Variants of a minibinder against a bacterial deacetylase

The target is a bacterial N-acetylglucosaminylphosphatidylinositol deacetylase.

Target sequence: MEKYNKTTEFYVPDNKPLEEAIKRTTHMAILAHHDDIEIGAIDGVLQTFQKPDKWFFGVVVTDGSGSSRGGNYAHYTNEEMMVVRNLEQKKAAYLGEYGLQAFINSPSKQTKDPQDTVVVEEIRKMILDAQPEVLYTHNLADKHDTHIGVVTKTIKALRLLPKDKRPKKLYAVEVWRDLDWLNDDEKVAFSVGGRPNLTNSLVEVFDSQIDGAKRYDLAAIGRRLANATFATAHALDQSDQVVNGMDLTPLIEDDSLDMVTFILDAIDRFRLDVEQKIRKIL

Starting binder sequence: MTVDEIVERVKNSKDLKDEKDISVLRADSKRLKDVLEQDDDDDEEVENQKNGLVGDIKKFAPELEDVAFDIAKITVDEADKLKETAKRILKVLQ

In silico complex, binder last:
């Protein structure tokens, strides 16, 4: 088992030894902020929840020190918010019966720093020890710089591993843009209905971000409902809720693919689709 | 809205009567001011603390929803305007 930085924290909801908890992983998410997993990577939680031989490993990269705080949290210091955000994420990991939760505890500025290798190496070690079949992270076309920092560092970390030590699937999810800019036939539609009490509760445990900031709970629920209505679901079960993703697997099958070019080509295909449709009807 | 218009609307709000709510808005305004006064401020932290102030204005003072929206539109690149807004809101709330 790899040696982790002193600032990295692990939480094992069922109290199994850490080596057992990490090695049982089948689905893993590496996302920037507390609640990003529960908003965007909820498919991984559902694929593993109470399923034999399926275990979810959630990784939050940032320390939460600069988090929004209002309402009942308005007077909290950065250090107090770190404690609150950490506890909220552990509540989600317990409720979702995650196999493991990790906190890299990187400041947001470090996570966005293209010169940083510390976060890249920590991610590499976690993936090597966990050997996930499926990995969820942020998308390259995100509007939030820290999310872009996480996905670029995750791909860099994966490219440091031998190809046979990489997940079979790498999916991007988006909190802000929800892949509205991507052609529908290029989206991966995750069926996330069927357990609304679980999926809604997983977002609602992040009280500090709901009471004192934006209503991410309402936004997440609304998007899942809207996505199911405006797209034909490829639901595995009878789902009325969908989260969209993008398949980034080519970026870890071919290390020569440039991340910037890869995402810009997808945007250009969307632009071309819009142009062709307008010109056809003019 | 100008900074003057935003501040005047907050000062004269009929919805801001509860001292607990006003205390929260003072804390929100102070945090936003403080992060903007740092030499090496983090745009993400600035945005987060702006959103806290915006969210609480909307929650405590529904009549100021348009003011909250205009504050939200002040980008991190408009740091001087945002800092002045936070400082003057803090002052009128005592």
């Amino acid at each position: 088992m790899e040696k982790y930085n002193k600032t990295t924290e692990f939480y094992v909801p069922d109290n199994k030894p850490l080596e057992e908890a990490i090695k049982r992983t089948t689905h893993m998410a590496i996302l920037a902020h507390h609640d990003d997993i529960e908003i965007g990577a909820i498919d991984g939680v559902l694929q593993t929840f109470q399923k034999p031989d399926k275990w979810f490993f959630g990784v939050v990269v940032t320390d939460g020190s600069g988090s929004s705080r209002g309402g009942n949290y308005a007077h909290y210091t950065n250090e107090e918010m770190m404690v609150v955000r950490n506890l909220e994420q552990k509540k989600a990991a317990y409720l979702g019966e995650y196999g493991l939760q990790a906190f890299i505890n990187s400041p947001s500025k470090q996570t966005k720093d293209p010169q940083d290798t510390v976060v890249v190496e920590e991610i590499r070690k976690m993936i090597l020890d966990a050997q996930p079949e499926v990995l969820y992270t942020h998308n390259l076309a995100d509007k939030h710089d820290t999310h872009i920092g996480v996905v670029t560092k995750t791909i860099k970390a994966l490219r440091l591993l031998p190809k046979d030590k990489r997940p079979k699937k790498l999916y991007a999810v988006e909190v802000w843009r929800d892949l509205d800019w991507l052609n529908d036939d290029e989206k991966v539609a995750f069926s996330v209905g069927g357990r609304p009490n679980l999926t809604n509760s997983l977002v609602e445990v992040f009280d500090s971000q709901i009471d004192g900031a934006k209503r991410y709970d309402l936004a997440a629920i609304g998007r899942r409902l809207a996505n199911a209505t405006f797209a034909t679901a490829h639901a595995l079960d009878q789902s009325d809720q969908v989260v969209n993703g993008m398949d980034l697997t080519p970026l870890i099958e071919d290390d020569s693919l440039d991340m910037v070019t890869f995402i810009l080509d997808a945007i250009d295909r969307f632009r071309l689709d819009v142009e062709q449709k307008i010109r056809k009807i003019l | 809205m100008t900074v003057d218009e935003i501040v005047e609307r907050v000062k004269n709000s009929k919805d801001l009567k509860d001292e607990k709510d006003i205390s929260v808005l003072r804390a929100d305004s102070k945090r936003l001011k403080d992060v903007l006064e740092q030499d090496d401020d983090d745009d993400e932290e600035v945005e987060n603390q702006k959103n806290g102030l915006v969210g609480d204005i909307k929650k405590f003072a529904p009549e100021l929803e348009d003011v909250a929206f205009d504050i939200a539109k002040i980008t991190v690149d408009e740091a001087d305007k945002l800092k002045e807004t936070a400082k003057r809101i803090l002052k009128v709330l005592q």

All structures and mutation effects described here come from computation, not from experiment.

The starting binder serves as the first reference, and the first variant changes its aspartate 40 to lysine, aspartate 42 to threonine, glutamate 44 to arginine and asparagine 48 to phenylalanine. The aspartates form salt bridges with target Lys109 and Lys112, Glu44 hydrogen-bonds to target His33 and Thr146, and Asn48 to target Gly66 and Ser68. Predicted binding is much weaker, and no reliable pose emerges. Removing acids near target lysines is a plausible cause, though no single mutation can be blamed.

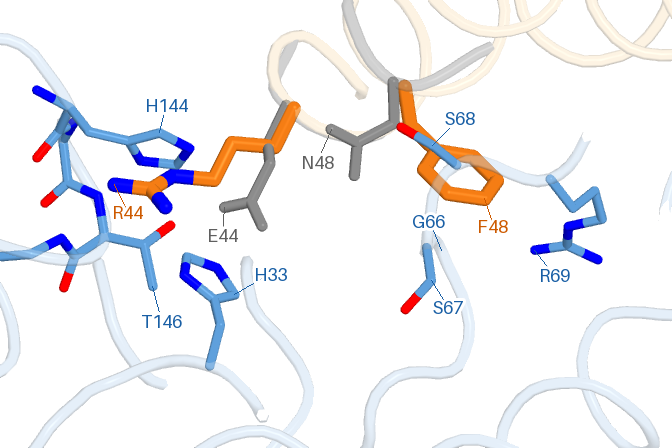
Asparagine 48 to phenylalanine and glutamate 44 to arginine, overlaid on the reference pose near target His33 and Ser68, with old side chains gray, new ones orange and target residues blue. Here and below, any dashes link polar atoms that lie close in one sampled model; the discussion ignores those that don't recur across predictions.

The next variant changes glutamate 45 to phenylalanine, asparagine 48 to histidine, aspartate 56 to asparagine and lysine 59 to aspartate. The original residues meet the target at Gly66, at Gly66 and Ser68, at Gly70 and Gly71, and at Asp211, respectively. The set is predicted to be severely damaging, leaving the binder's placement uncertain. An acid at position 59 may turn a salt bridge into repulsion.

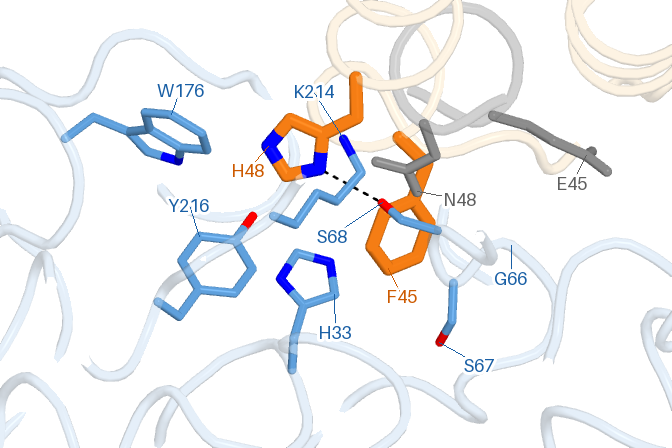
Asparagine 48 to histidine and glutamate 45 to phenylalanine, near target Gly66, Ser67 and Ser68.

Glutamate 44 to alanine is paired with lysine 59 to phenylalanine. Binder Glu44 lies against target His144 while bonding to His33 and Thr146, and Lys59 pairs with target Asp211. Predicted binding is far weaker, with no dependable pose. Neither new side chain can form hydrogen bonds or salt bridges, so either loss could be responsible.

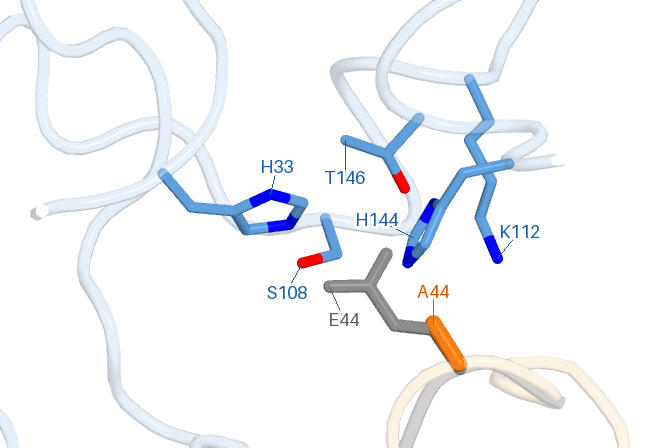
Glutamate 44 to alanine, overlaid on the reference pose beside target His33, His144 and Thr146.

Another variant combines aspartate 28 to tryptophan, glutamate 45 to tyrosine, asparagine 48 to threonine and glutamine 49 to glutamate. Binder Asp28 only grazes target Arg69, Gly70 and Ala74, while the others engage the target loop from Gly66 to Ser68. This is predicted to be highly damaging, and the complex cannot be modelled with confidence. Backbone hydrogen bonds may suffer, since threonine is shorter than asparagine and glutamate lacks the donor group of glutamine.

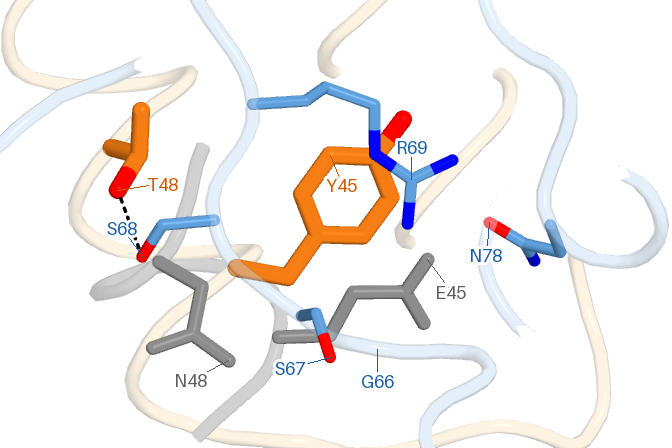
Glutamate 45 to tyrosine and asparagine 48 to threonine, near target Gly66, Ser68 and Asn78.

Next come valine 24 to leucine, arginine 31 to tryptophan, aspartate 42 to proline and aspartate 56 to asparagine. Binder Val24 touches target Ala74, and Asp42 pairs with target Lys112. Arg31 hydrogen-bonds to the target backbone at Arg69 and Ala74, as Asp56 does at Gly71. Binding is predicted to be much weaker. Without a trustworthy pose, the loss of the arginine's bonds and a loop constrained by proline remain only candidate explanations.

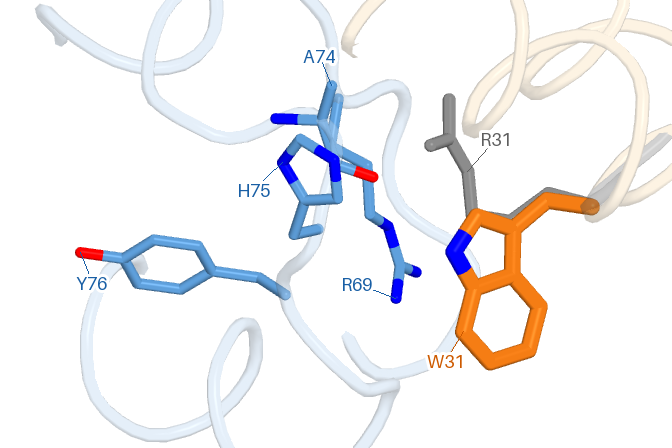
Arginine 31 to tryptophan, overlaid on the reference pose near target Arg69 and Ala74.

The following variant changes serine 23 to aspartate, valine 24 to isoleucine, aspartate 28 to valine and glutamate 63 to aspartate. Binder Ser23 hydrogen-bonds to target His75, Val24 and Asp28 sit by target Ala74, and Glu63 has no lasting partner. The combination is predicted to be very damaging and yields no credible pose. That verdict applies to the group and says little about each member.

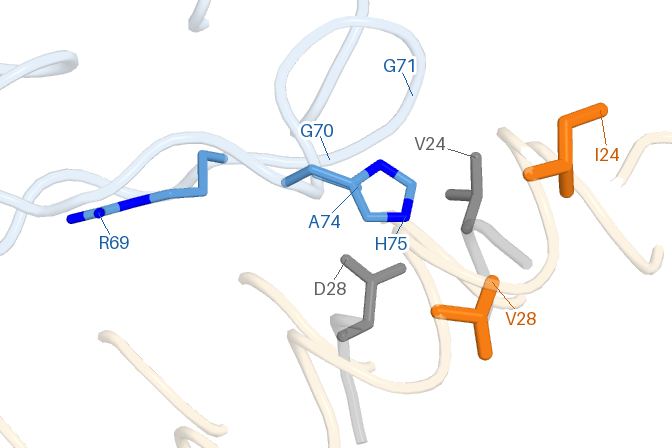
Valine 24 to isoleucine and aspartate 28 to valine, overlaid on the reference pose near target Gly71 and Ala74.

In the binder's third helix, asparagine 51 to aspartate accompanies lysine 59 to glutamate. Asn51 rests against target Lys214, and Lys59 bridges to target Asp211. Predicted binding is again far weaker, and the pose is unresolved. An acid should suit Lys214, so repulsion between the new Glu59 and target Asp211 seems the likelier problem.

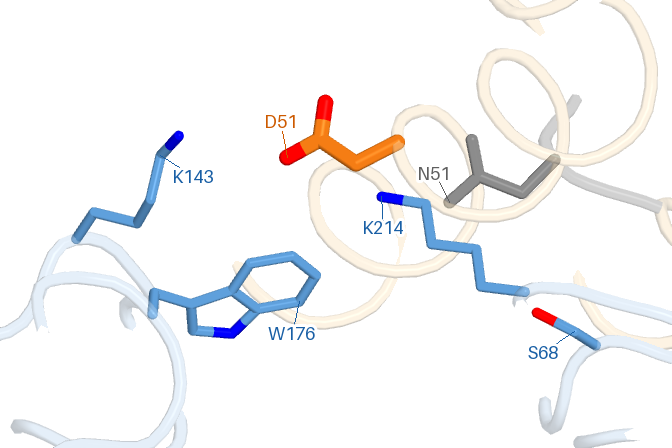
Asparagine 51 to aspartate, overlaid on the reference pose beside target Lys214.

In the second helix, aspartate 28 to glutamate accompanies arginine 31 to tyrosine. Both original residues face target Arg69 and Ala74, but only Arg31 bonds to their backbone. The pair is predicted to be strongly damaging, with no reliable placement. Tyrosine probably cannot reproduce the arginine's hydrogen bonds, although the longer acid may also contribute.

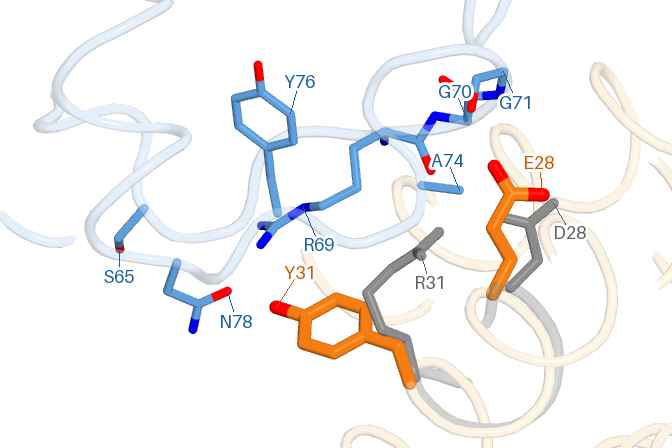
Arginine 31 to tyrosine and aspartate 28 to glutamate, overlaid on the reference pose near target Arg69 and Ala74.

Valine 24 to isoleucine is now tested alone, at a position that touches target Ala74. It is predicted to be advantageous, and this variant becomes the reference. Ile24 reaches target Gly71 as well as Ala74, although binder Arg31 stops packing against Ala74. The extra carbon probably fills space beside these small residues. The earlier loss in a group containing Ile24 therefore likely arises from its companions.

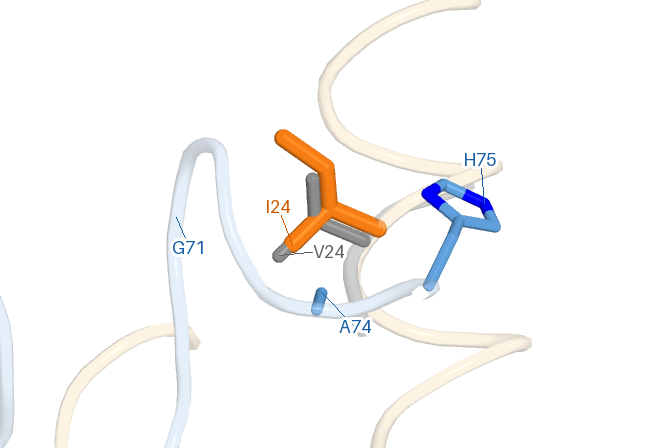
Valine 24 to isoleucine, beside target Gly71, Ala74 and His75.

Glutamate 44 to glutamine alters the binder residue that hydrogen-bonds to target His33 and Thr146. Predicted binding becomes much weaker, and no convincing pose remains. Glutamine is nearly the same size but neutral, which suggests that this site needs the carboxylate. The variants carrying arginine or alanine here fit that reading.

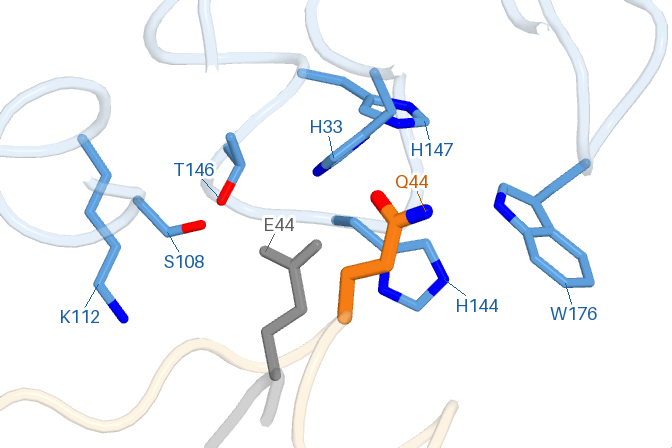
Glutamate 44 to glutamine, among target His33, Lys112, His144 and Thr146.

The next variant changes isoleucine 22 to lysine, asparagine 51 to aspartate, glycine 52 to serine and valine 92 to alanine. In the reference, Asn51 only brushes target Ala213 and Lys214, Gly52 skims target Ser68 and Arg69, and the other two make no persistent contact. Predicted binding is stronger, and all four mutations enter the reference. Asp51 forms a salt bridge with target Lys214, Ser52 hydrogen-bonds to the backbone of target Arg69, and binder Arg31 regains its packing against target Ala74. Lys22 and Ala92 still have no partners, so the new polar contacts are the likely source of the gain, though neither is tested alone.

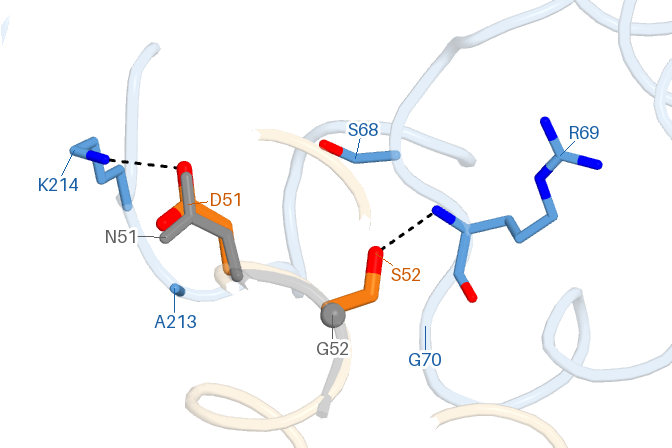
Asparagine 51 to aspartate and glycine 52 to serine, near target Arg69 and Lys214.

Aspartate 34 to lysine reverses a charge on the binder's second helix, at a position with no stable target contact. The mutation is predicted to be tolerated, making little difference, and is not carried forward. Lys34 also finds no partner, which probably explains the indifference.

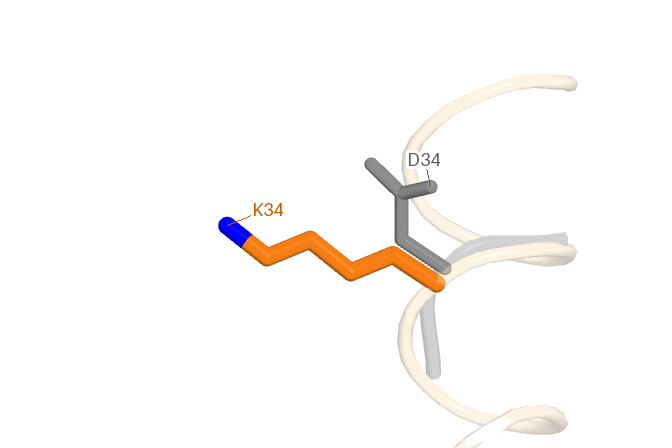
Aspartate 34 to lysine, with no target residue near enough to draw.

Aspartate 41 to phenylalanine is combined with lysine 59 to arginine. Binder Asp41 grazes target Lys109, and in the current reference Lys59 makes only glancing contact with target Gly71 and Asp211. The pair is predicted to be advantageous and joins the reference. Arg59 forms a salt bridge with Asp211 and hydrogen-bonds to its backbone, while Phe41 stays marginal. Arginine's broad guanidinium group plausibly accounts for the gain, but a contribution from Phe41 cannot be excluded.

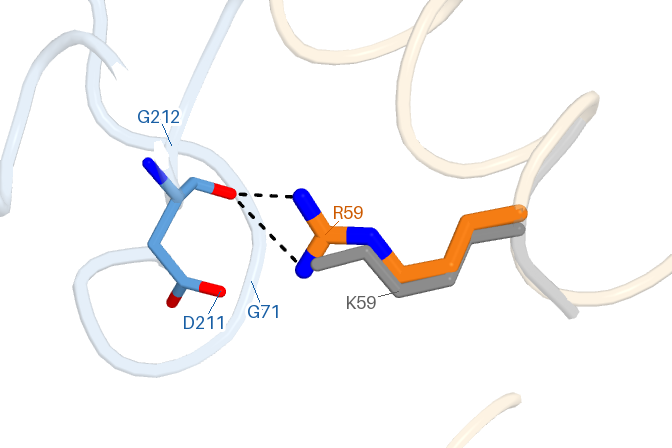
Lysine 59 to arginine, beside target Gly71, Asp211 and Gly212.

Another variant changes aspartate 28 to methionine, glutamine 49 to valine, aspartate 51 to glutamine and aspartate 56 to glutamate. Binder Asp28 is at the fringe of the interface, Gln49 bonds to the target backbone at Gly66 and Ser67, Asp51 pairs with target Lys214, and Asp56 meets target Gly70 and Gly71. Predicted binding is far weaker. Val49 and Gln51 lose their partners, Met28 remains peripheral, and Glu56 keeps the Gly71 bond while touching target Gly212. Elsewhere, binder Arg31 loses its backbone bonds, and Glu44 trades its bond to target His33 for bonds to His144 and Asp145. The lost polar contacts probably outweigh those gained.

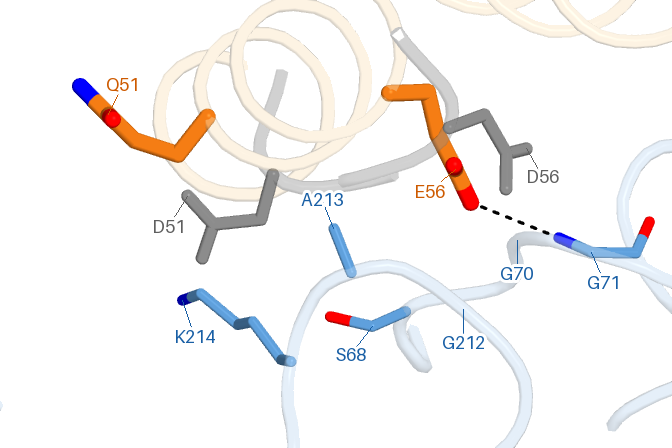
Aspartate 56 to glutamate and aspartate 51 to glutamine, near target Gly71, Gly212 and Lys214.

Aspartate 28 to glutamine changes only the binder residue that skims target Arg69, Gly70 and Ala74. It is predicted to be damaging, so the reference stands. Gln28 bonds to the Arg69 backbone and lies against Ala74, but binder Arg31 loses its own bond to Arg69, and binder Ala27 loses its packing against Ala74. The new contacts seem to displace more useful ones.

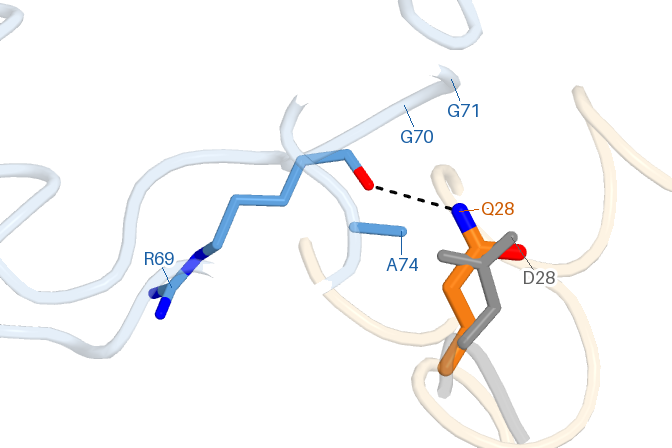
Aspartate 28 to glutamine, beside target Arg69, Gly70 and Ala74.

The best design overall carries Lys22, Ile24, Phe41, Asp51, Ser52, Arg59 and Ala92, and its predicted binding is much stronger than that of the start, with a confidently modelled interface.

Final binder sequence: MTVDEIVERVKNSKDLKDEKDKSILRADSKRLKDVLEQDDFDDEEVENQKDSLVGDIKRFAPELEDVAFDIAKITVDEADKLKETAKRILKALQ

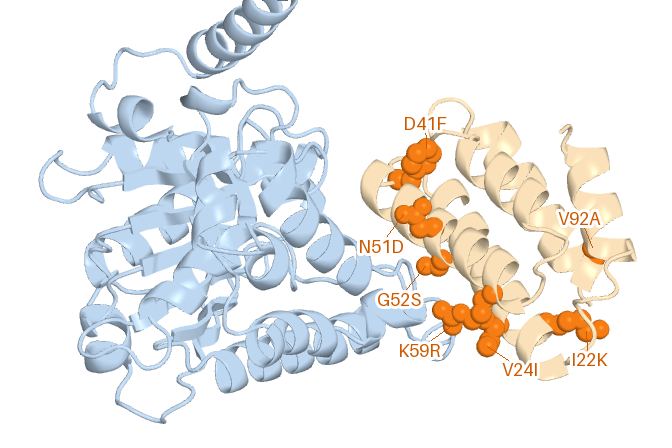
The final complex, with the target pale blue, the binder pale orange and side chains that differ from the start as orange spheres.

The predictions favor a binder that follows the target loop from Gly66 to His75 and hydrogen-bonds to its backbone. Binder Arg31, Asn48, Gln49, Ser52 and Asp56 supply those bonds, while Ile24 and Ala27 add compact nonpolar packing and Ser23 bonds to target His75. Around that loop they favor matched charges: acids at binder positions 40, 42 and 51 for target Lys109, Lys112 and Lys214, and arginine at 59 for target Asp211. Glutamate at 44, set among target His33, Lys112, His144 and Thr146, is the clearest single requirement.

The predictions argue against neutralizing Glu44 or enlarging Asp28. On the less direct evidence of combined mutations, they also disfavor an acid at position 59, aromatic side chains at 31, 45 or 48, and replacement of Gln49.